The target is a DUF2147 domain-containing protein from Terriglobus.

Target sequence: MKRFFLVAALVCASSSLFAQAPSDIAGTWTTQTEVQGIAVNETCHMTETADGVLGGICETSGGKFKLTGKVAGTSVNFSHPANYQQEDMTVSFFGKLDEPTSITGSVDIQPLNAGGAFAMKKVGK

Starting nanobody (both chains are numbered sequentially): QVQLVESGGALVQPGGSLRLSCAASGFTSSGAVSRWYRQAPGKEREWVAGMLSIFGATSYEDSVKGRFTISRDDARNTVYLQMNSLKPEDTAVYYCNVEYGRDYWGQGTQVTVSS

Co-folded model of the target and the binder:
């Protein structure tokens, strides 16, 4: 009877490669929103920190607005103010990243109590 | 009291022009969603034009694009509808609608386009 002792040295390179959410939100986006039948177009220049904090500026015919927000998984939520004739409003976007260059969702404008749907397309870095 | 009062409806010939006014009182409507609707006899009310000033945005129903212009005078708290190249099909009661937290409607103004 021959007994072989096989000692396998297991090098566990635990290459649990978590696909890190890439910083693919940062860049220039065109935003098309419909509010109560009114088409609204914005260009948003977004920045993203390593922990998914969003910043930047959205531009419209009505002005430039600083945005703030957060990415968590596919959830992309951000807001910017809108100021018109001393009326202060908050425009909030609740989005889902459908593809690396496509976000869709809903918008809410308070205290106006108006909203609708939006779609964003990435057009640059 | 919150009130919207339309004015400017008239009888005009085809190809003519009118300007409708919608004066708001009892609230500031500068940042509101402002819209014009119309209702022809025997038809449902239909959207015509809208504006949202905080974005500098306007939109129009296809049959009025290039002929109608929505605008606003903030100092007078008034929304306008400039109607050019009027057609018999534009004959309707025109309604102003303003939304700012609540939905407000005017009484309507009659526009008749007829030779």
């Amino acid at each position: 009877m021959k007994r072989f002792f096989l000692v396998a040295a297991l090098v566990c390179a635990s290459s649990s490669l978590f696909a890190q959410a890439p910083s693919d939100i940062a860049g220039t986006w065109t935003t098309q929103t419909e509010v109560q039948g009114i088409a609204v177009n914005e260009t948003c220049h977004m920045t993203e920190t390593a922990d998914g904090v969003l910043g930047g500026i959205c531009e419209t015919s009505g002005g430039k607005f600083k945005l703030t927000g957060k990415v968590a998984g596919t959830s992309v939520n951000f807001s910017h103010p809108a100021n018109y004739q001393q009326e202060d409003m908050t425009v909030s976007f609740f989005g889902k990243l459908d593809e690396p260059t496509s976000i869709t969702g809903s918008v809410d404008i308070q205290p106006l109590n108006a909203g609708g749907a939006f779609a964003m397309k990435k057009v640059g870095k | 009291q919150v009130q919207l009062v339309e004015s400017g409806g008239a009888l005009v010939q085809p190809g003519g022009s009118l300007r409708l006014s919608c004066a708001a009182s009892g609230f500031t409507s500068s940042g509101a969603v402002s819209r014009w609707y119309r209702q022809a006899p025997g038809k449902e009310r239909e959207w015509v034009a809208g504006m949202l000033s905080i974005f500098g945005a306007t939109s129009y129903e296809d049959s009025v694009k290039g002929r109608f212009t929505i605008s606003r005078d903030d100092a007078r708290n008034t929304v306008y509808l400039q109607m050019n190249s009027l057609k018999p099909e534009d004959t309707a009661v025109y309604y102003c609608n303003v939304e700012y937290g609540r939905d407000y409607w005017g009484q309507g103004t009659q526009v008749t386009v007829s030779s």

None of these binders has been made or tested, so all structures and binding effects are computed predictions.

## Candidate 1: positions 30 and 58

What do alanine in place of Ser30 (CDR1) and isoleucine in place of Thr58 (CDR2) do to the starting binder?

Result: Predicted affinity is higher, making this the current lead. Ala30 packs against the target's Tyr84 and Gln85, as serine does, and adds a backbone hydrogen bond to target Glu87. Ile58, like threonine, only grazes target Ile38. Neither mutation can be credited alone.

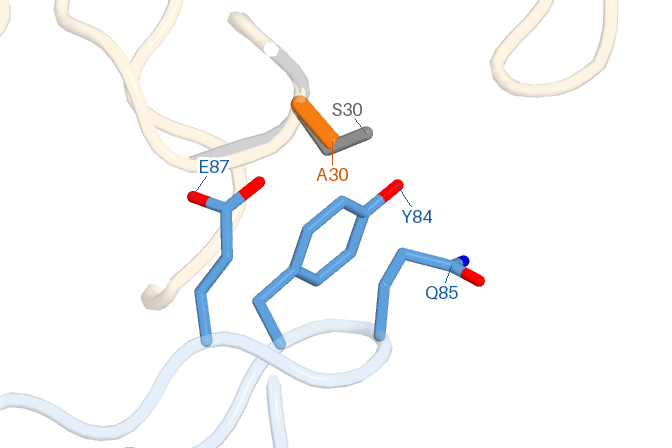
Alanine in place of Ser30 near target Tyr84, Gln85 and Glu87, with the old side chain gray, the new one orange and target residues blue. Here and below, any dashes link polar atoms that lie close in one sampled model; the text goes by what most predictions agree on, which may be fewer bonds.

## Candidate 2: positions 30 and 100

How does the current lead respond to valine in place of Ala30 and glycine in place of Tyr100 (CDR3)?

Result: The modelled interface deteriorates sharply, and both mutations are dropped. Val30 loses alanine's hydrogen bond and most of its packing. Gly100 has no side chain to replace tyrosine's contacts with target Met89 and Leu112. The binder's Gly31 and Gly101 also lose backbone hydrogen bonds, and new contacts elsewhere do not compensate. Either mutation could be responsible.

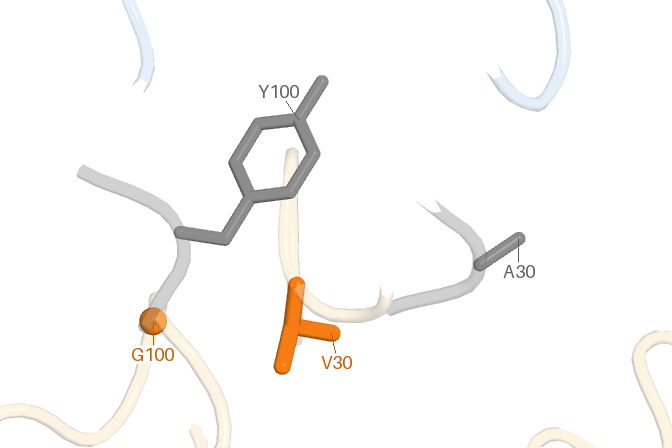
Valine in place of Ala30 and glycine in place of Tyr100, with the old binder laid onto the new pose and no target residue near enough to draw.

## Candidate 3: position 50

What follows from aspartate in place of Gly50 in CDR2?

Result: This is expected to be a much weaker binder and is discarded. Glycine hardly reaches target Ile38, whereas aspartate presses against it, probably at the cost of burying a charge beside a hydrophobic side chain. Hydrogen bonds from the binder's Ala30, Gly31 and Ser59 also disappear.

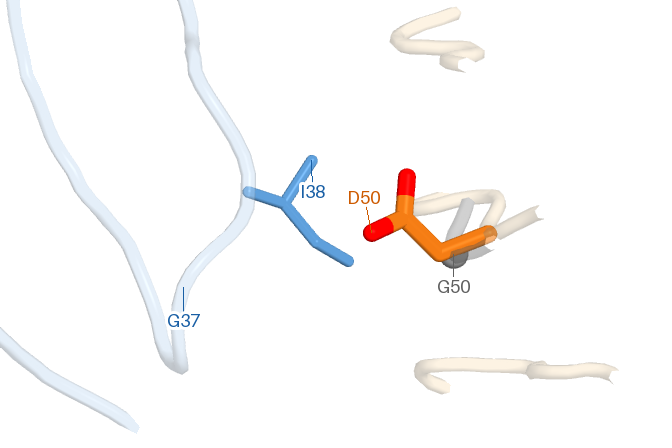
Aspartate in place of Gly50, with target Gly37 and Ile38.

## Candidate 4: position 34

How does asparagine in place of Ser34 in CDR1 fare?

Result: The modelled interface improves, and this becomes the current lead. Serine has no stable contact with the target, and asparagine merely brushes its Ile38. The binder's Ala30 and Gly31 even lose their backbone hydrogen bonds to target Glu87, so the contacts do not explain the gain.

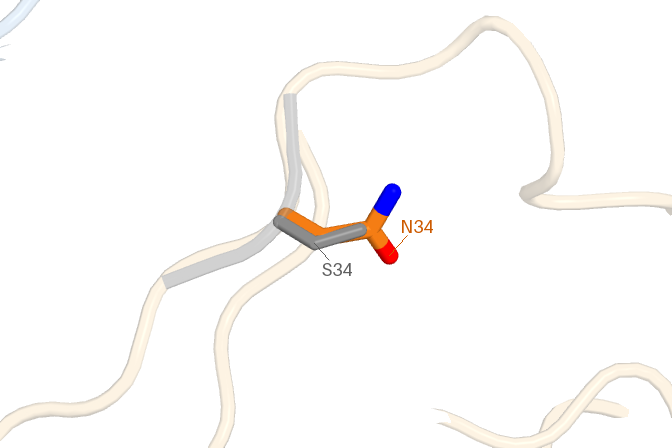
Asparagine in place of Ser34, with no target residue near enough to draw.

## Candidate 5: position 101

What is the effect of leucine in place of Gly101 in CDR3?

Result: Predicted affinity is far lower, so glycine stays. The backbone hydrogen bond to target Leu112 survives, but the binder's neighbouring Tyr100 loses its hydrogen bond to target Glu87 and its packing against Met89 and Pro111. The loop may need glycine's backbone freedom to sit properly.

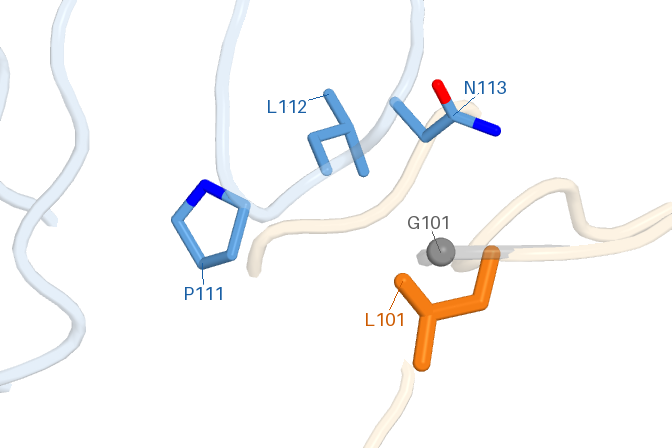
Leucine in place of Gly101, with target Pro111, Leu112 and Asn113.

## Candidate 6: position 52

What happens with phenylalanine in place of Leu52 in CDR2?

Result: A much weaker binder is expected, and leucine is retained. The ring keeps leucine's contacts with target Val35 and Ile38 and also reaches Ile109 and Leu112, but the binder's Tyr100 comes away from target Met89 and Pro111. The site is hydrophobic, yet a rigid ring may crowd it.

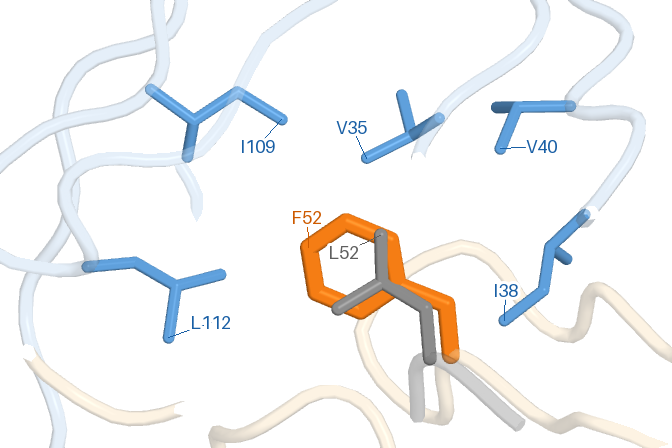
Phenylalanine in place of Leu52, with target Val35, Ile38, Val40, Ile109 and Leu112.

## Candidate 7: positions 56 and 58

How does CDR2 take serine in place of Gly56 and histidine in place of Ile58?

Result: Predicted affinity is about the same, and the current lead stands. Ser56 rests against target Ser61, which glycine only skims, while His58 stays marginal to target Ile38. The binder's Phe55 gains target His80 but loses its backbone bond to Gly62, and binder Ala57 leaves target Val40. These changes may offset each other.

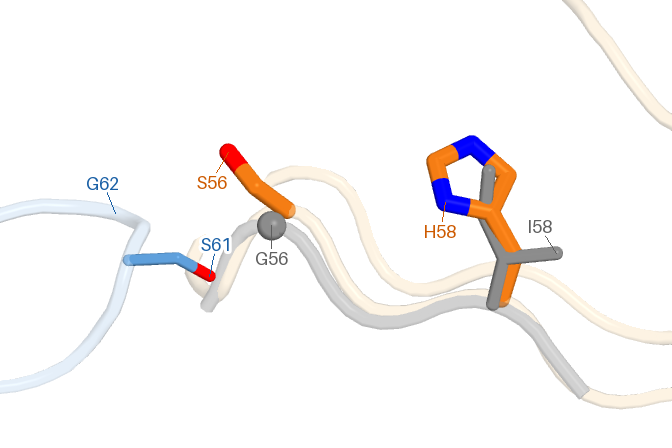
Serine in place of Gly56 and histidine in place of Ile58, with target Ser61 and Gly62.

## Candidate 8: position 32

What does tyrosine in place of Ala32 in CDR1 do?

Result: The modelled interface deteriorates severely, and the mutation is dropped. Alanine lightly touches target Leu112. With tyrosine the binder cannot be placed reliably, so there are no new contacts to interpret. Lack of room is a plausible cause.

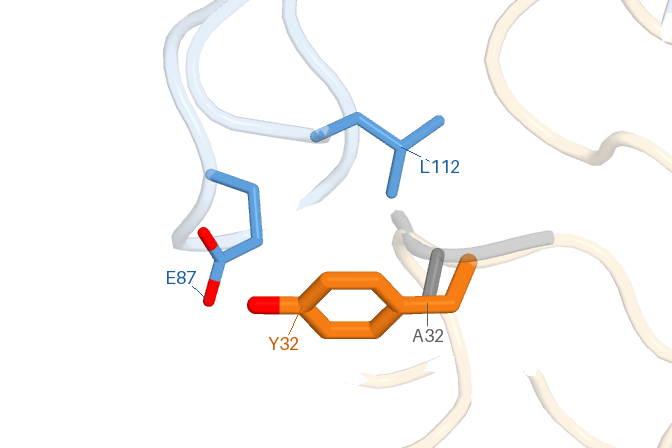
Tyrosine in place of Ala32, with target Glu87 and Leu112.

## Candidate 9: position 99

What comes of leucine in place of Glu99 in CDR3?

Result: This is expected to be a stronger binder and takes over as the current lead. Glutamate makes only glancing contact with target Gln36, Leu112, Asn113 and Ala114. Leucine packs against Gln36 and Ala114, and the binder's Val33 also settles against Gln36. A nonpolar side chain probably suits this uncharged patch better than a carboxylate without a charged partner.

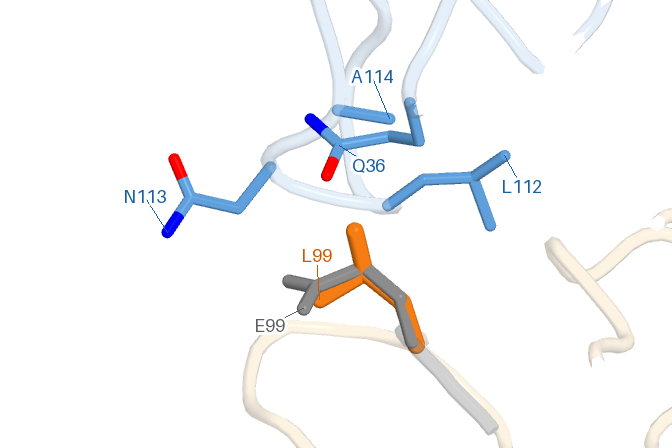
Leucine in place of Glu99, with target Gln36, Leu112, Asn113 and Ala114.

## Candidate 10: position 31

How does leucine in place of Gly31 in CDR1 compare?

Result: Predicted affinity is lower, and glycine remains. Glycine lies loosely against target Tyr84, Glu87, Met89 and Leu112, while leucine grazes only Tyr84. Despite some new contacts, the binder's Ala30 and Asp74 stop packing against Tyr84, and its Val33 leaves target Gln36. The added bulk seems to displace the loop.

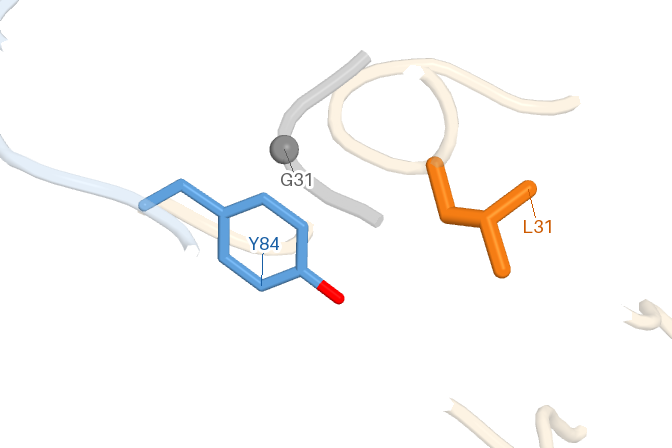
Leucine in place of Gly31 near target Tyr84, with the old binder laid onto the new pose.

## Candidate 11: position 32

What about valine in place of Ala32?

Result: The modelled interface deteriorates, so alanine is kept. Valine makes the same faint contact with target Leu112, while the binder's Val33, Phe55 and Ser59 each lose a packing contact and its Ile54 gains one. Together with the tyrosine result, this suggests that position 32 needs to stay small.

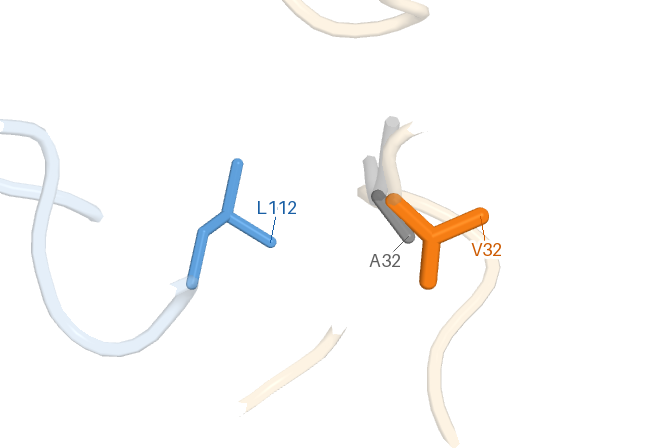
Valine in place of Ala32, with target Leu112.

## Candidate 12: position 58

Does leucine in place of Ile58 change anything?

Result: Predicted affinity is essentially unchanged, and isoleucine stays. Both isomers sit at the fringe of target Ile38, which probably explains the tolerance. A hydrogen bond from the binder's Arg35 to target Gln36 is lost without evident cost.

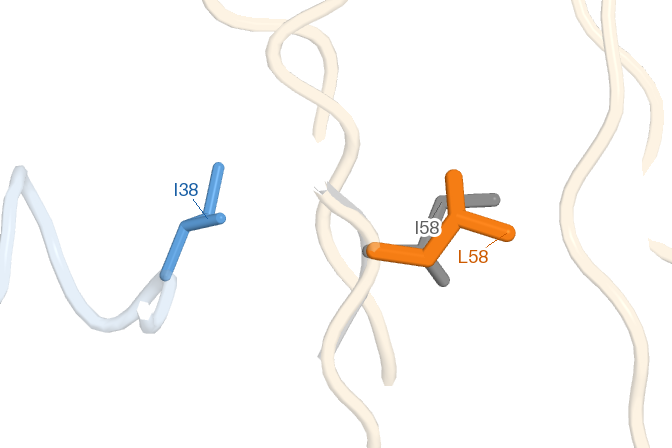
Leucine in place of Ile58, with target Ile38.

## Candidate 13: position 55

What is the outcome with aspartate in place of Phe55 in CDR2?

Result: The candidate is expected to be a far weaker binder and is set aside. Phenylalanine packs among target Val40, Thr60, Val91 and Ile109, and its backbone hydrogen-bonds to Gly62. With aspartate, no dependable pose emerges. A short, charged side chain probably cannot fill this largely hydrophobic site, and nearby target Glu42 may repel it.

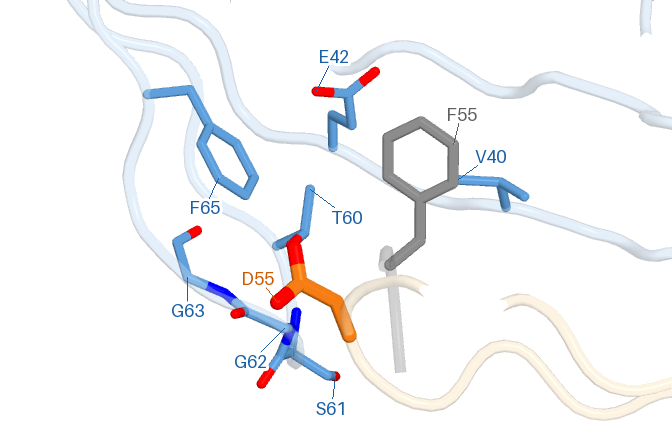
Aspartate in place of Phe55, laid onto the earlier design's pose, with target residues including Val40, Glu42, Thr60 and Gly62.

## Candidate 14: position 51

How does serine in place of Met51 in CDR2 affect the complex?

Result: The modelled interface holds about level, and the current lead is unchanged. Either residue has only slight contact with target Ile38, so this side chain appears to contribute little to the interface.

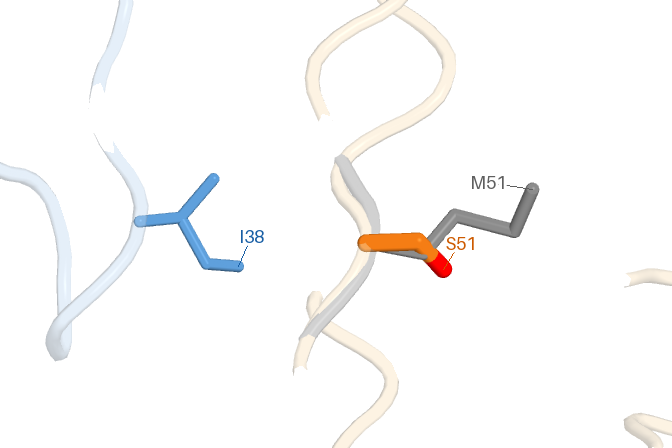
Serine in place of Met51, with target Ile38.

## Candidate 15: position 52

What does methionine in place of Leu52 bring?

Result: A binder of similar strength is expected, so leucine stays. Methionine preserves the packing against target Val35 and Ile38. The binder's Phe55 loses contact with target Thr60 and Gly62, while its Ile54 gains target Asn83. A flexible hydrophobic chain apparently fits where phenylalanine's ring does not.

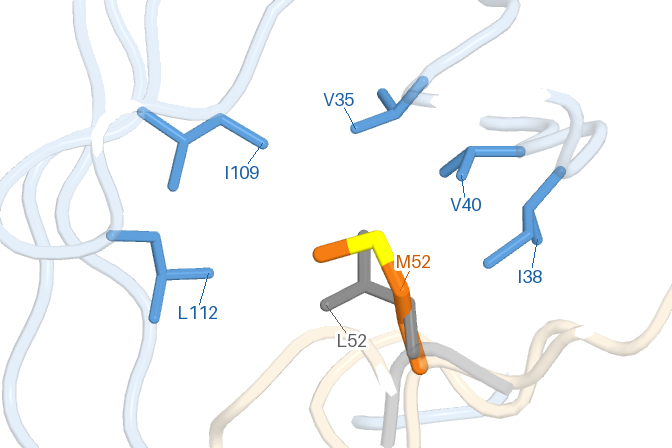
Methionine in place of Leu52, with target Val35, Ile38, Val40, Ile109 and Leu112.

## Candidate 16: position 100

How does the binder fare with arginine in place of Tyr100?

Result: Predicted affinity is much the same, and tyrosine is retained. Tyrosine hydrogen-bonds to target Glu87 and packs against Pro111 and Leu112. Arginine forms a salt bridge with Glu87 and keeps Leu112, but both it and the binder's Gly101 lose contacts with Pro111. The charge pair brings no net gain.

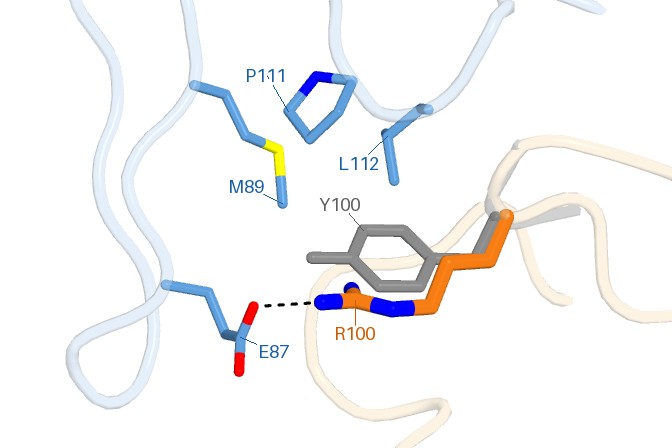
Arginine in place of Tyr100, with target Glu87, Met89, Pro111 and Leu112.

## Candidate 17: positions 30 and 100

What happens with valine in place of Ala30 and tryptophan in place of Tyr100?

Result: The modelled interface deteriorates, and neither mutation is kept. Val30 still packs against target Tyr84 and Gln85, though the binder's framework Asp74 loses its packing against Gln85. Trp100 retains target Pro111 and Leu112 but lacks the hydrogen bond to Glu87. Both candidates containing Val30 fare poorly, but both also alter position 100, so the cause remains open.

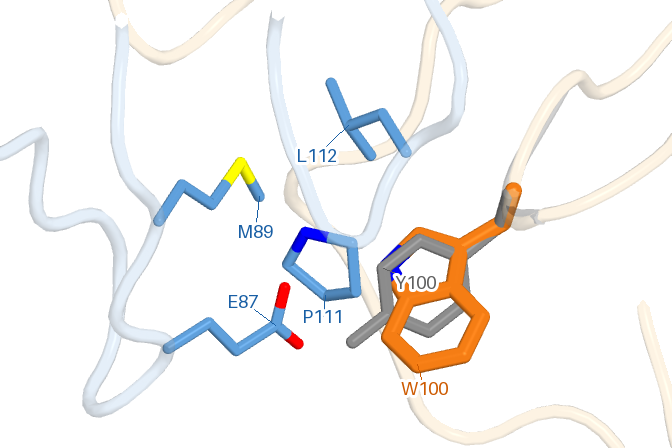
Tryptophan in place of Tyr100, with target Glu87, Met89, Pro111 and Leu112.

## Candidate 18: position 59

What follows from methionine in place of Ser59 in CDR2?

Result: Predicted affinity is lower, and serine stays. Serine packs against target Ile38 and hydrogen-bonds to the backbone of Ala39. Methionine packs against both but loses that bond, and the binder's Arg35, Ala57 and Gly101 lose contacts too. The target strand's backbone seems better served by a small polar partner.

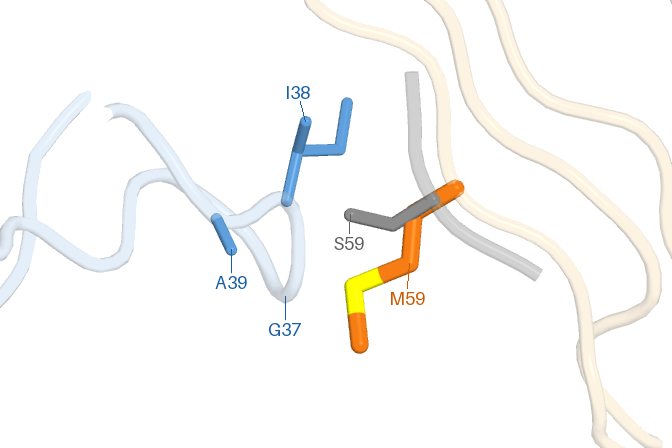
Methionine in place of Ser59, with target Gly37, Ile38 and Ala39.

## Candidate 19: position 100

What is the effect of glutamine in place of Tyr100?

Result: The modelled interface is about as good, and the current lead stands. Glutamine keeps target Leu112 but gives up Pro111 and the hydrogen bond to Glu87, which the binder's Thr28 now packs against. Neither an aromatic ring nor that bond appears essential here.

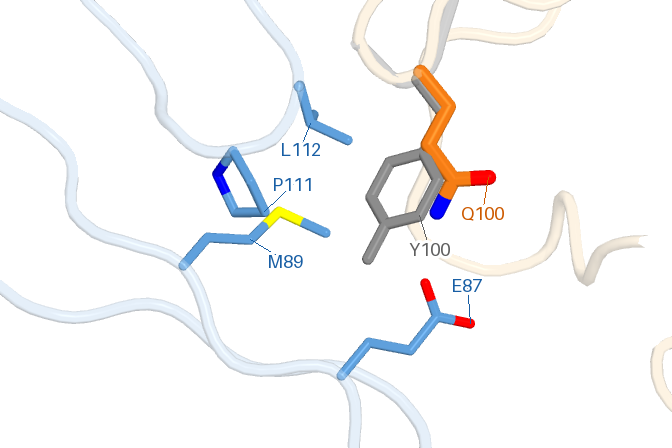
Glutamine in place of Tyr100, with target Glu87, Met89, Pro111 and Leu112.

## The final design

Candidate 9 is the best overall, combining Ala30, Asn34, Ile58 and Leu99. Its predicted affinity is far higher than the starting binder's, and its interface is modelled with confidence.

Final sequence: QVQLVESGGALVQPGGSLRLSCAASGFTSAGAVNRWYRQAPGKEREWVAGMLSIFGAISYEDSVKGRFTISRDDARNTVYLQMNSLKPEDTAVYYCNVLYGRDYWGQGTQVTVSS

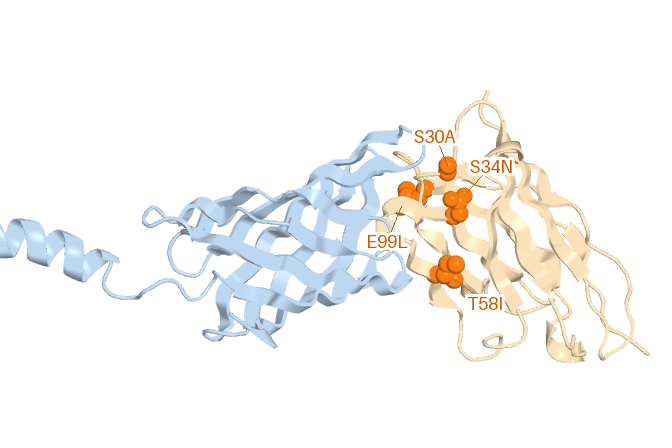
The final complex, with the target pale blue, the binder pale orange and side chains that differ from the start as orange spheres.

## What this target wants

The predictions favor a hydrophobic CDR2. The binder's Phe55 sits among target Val40, Thr60, Val91 and Ile109, and leucine or methionine at 52 covers target Val35 and Ile38. Binder Ile54 packs against target Ala82, Tyr84 and Met89, and framework Asp74 hydrogen-bonds to target Tyr84 and Gln85, although neither position is varied here. Serine at binder position 59 supplies a hydrogen bond to the target backbone.

In CDR3, they favor leucine over glutamate at 99, against target Gln36 and Ala114. Tyrosine, arginine and glutamine serve about equally at 100, all packing against target Leu112. In CDR1, Asn34 is favored for reasons that remain unclear, and Ala30 helps as part of a pair with CDR2's Ile58. Binder positions 51 and 58 appear tolerant.

The predictions argue against aspartate at binder positions 50 and 55, phenylalanine at 52, methionine at 59, and added bulk at Gly31, Ala32 or Gly101.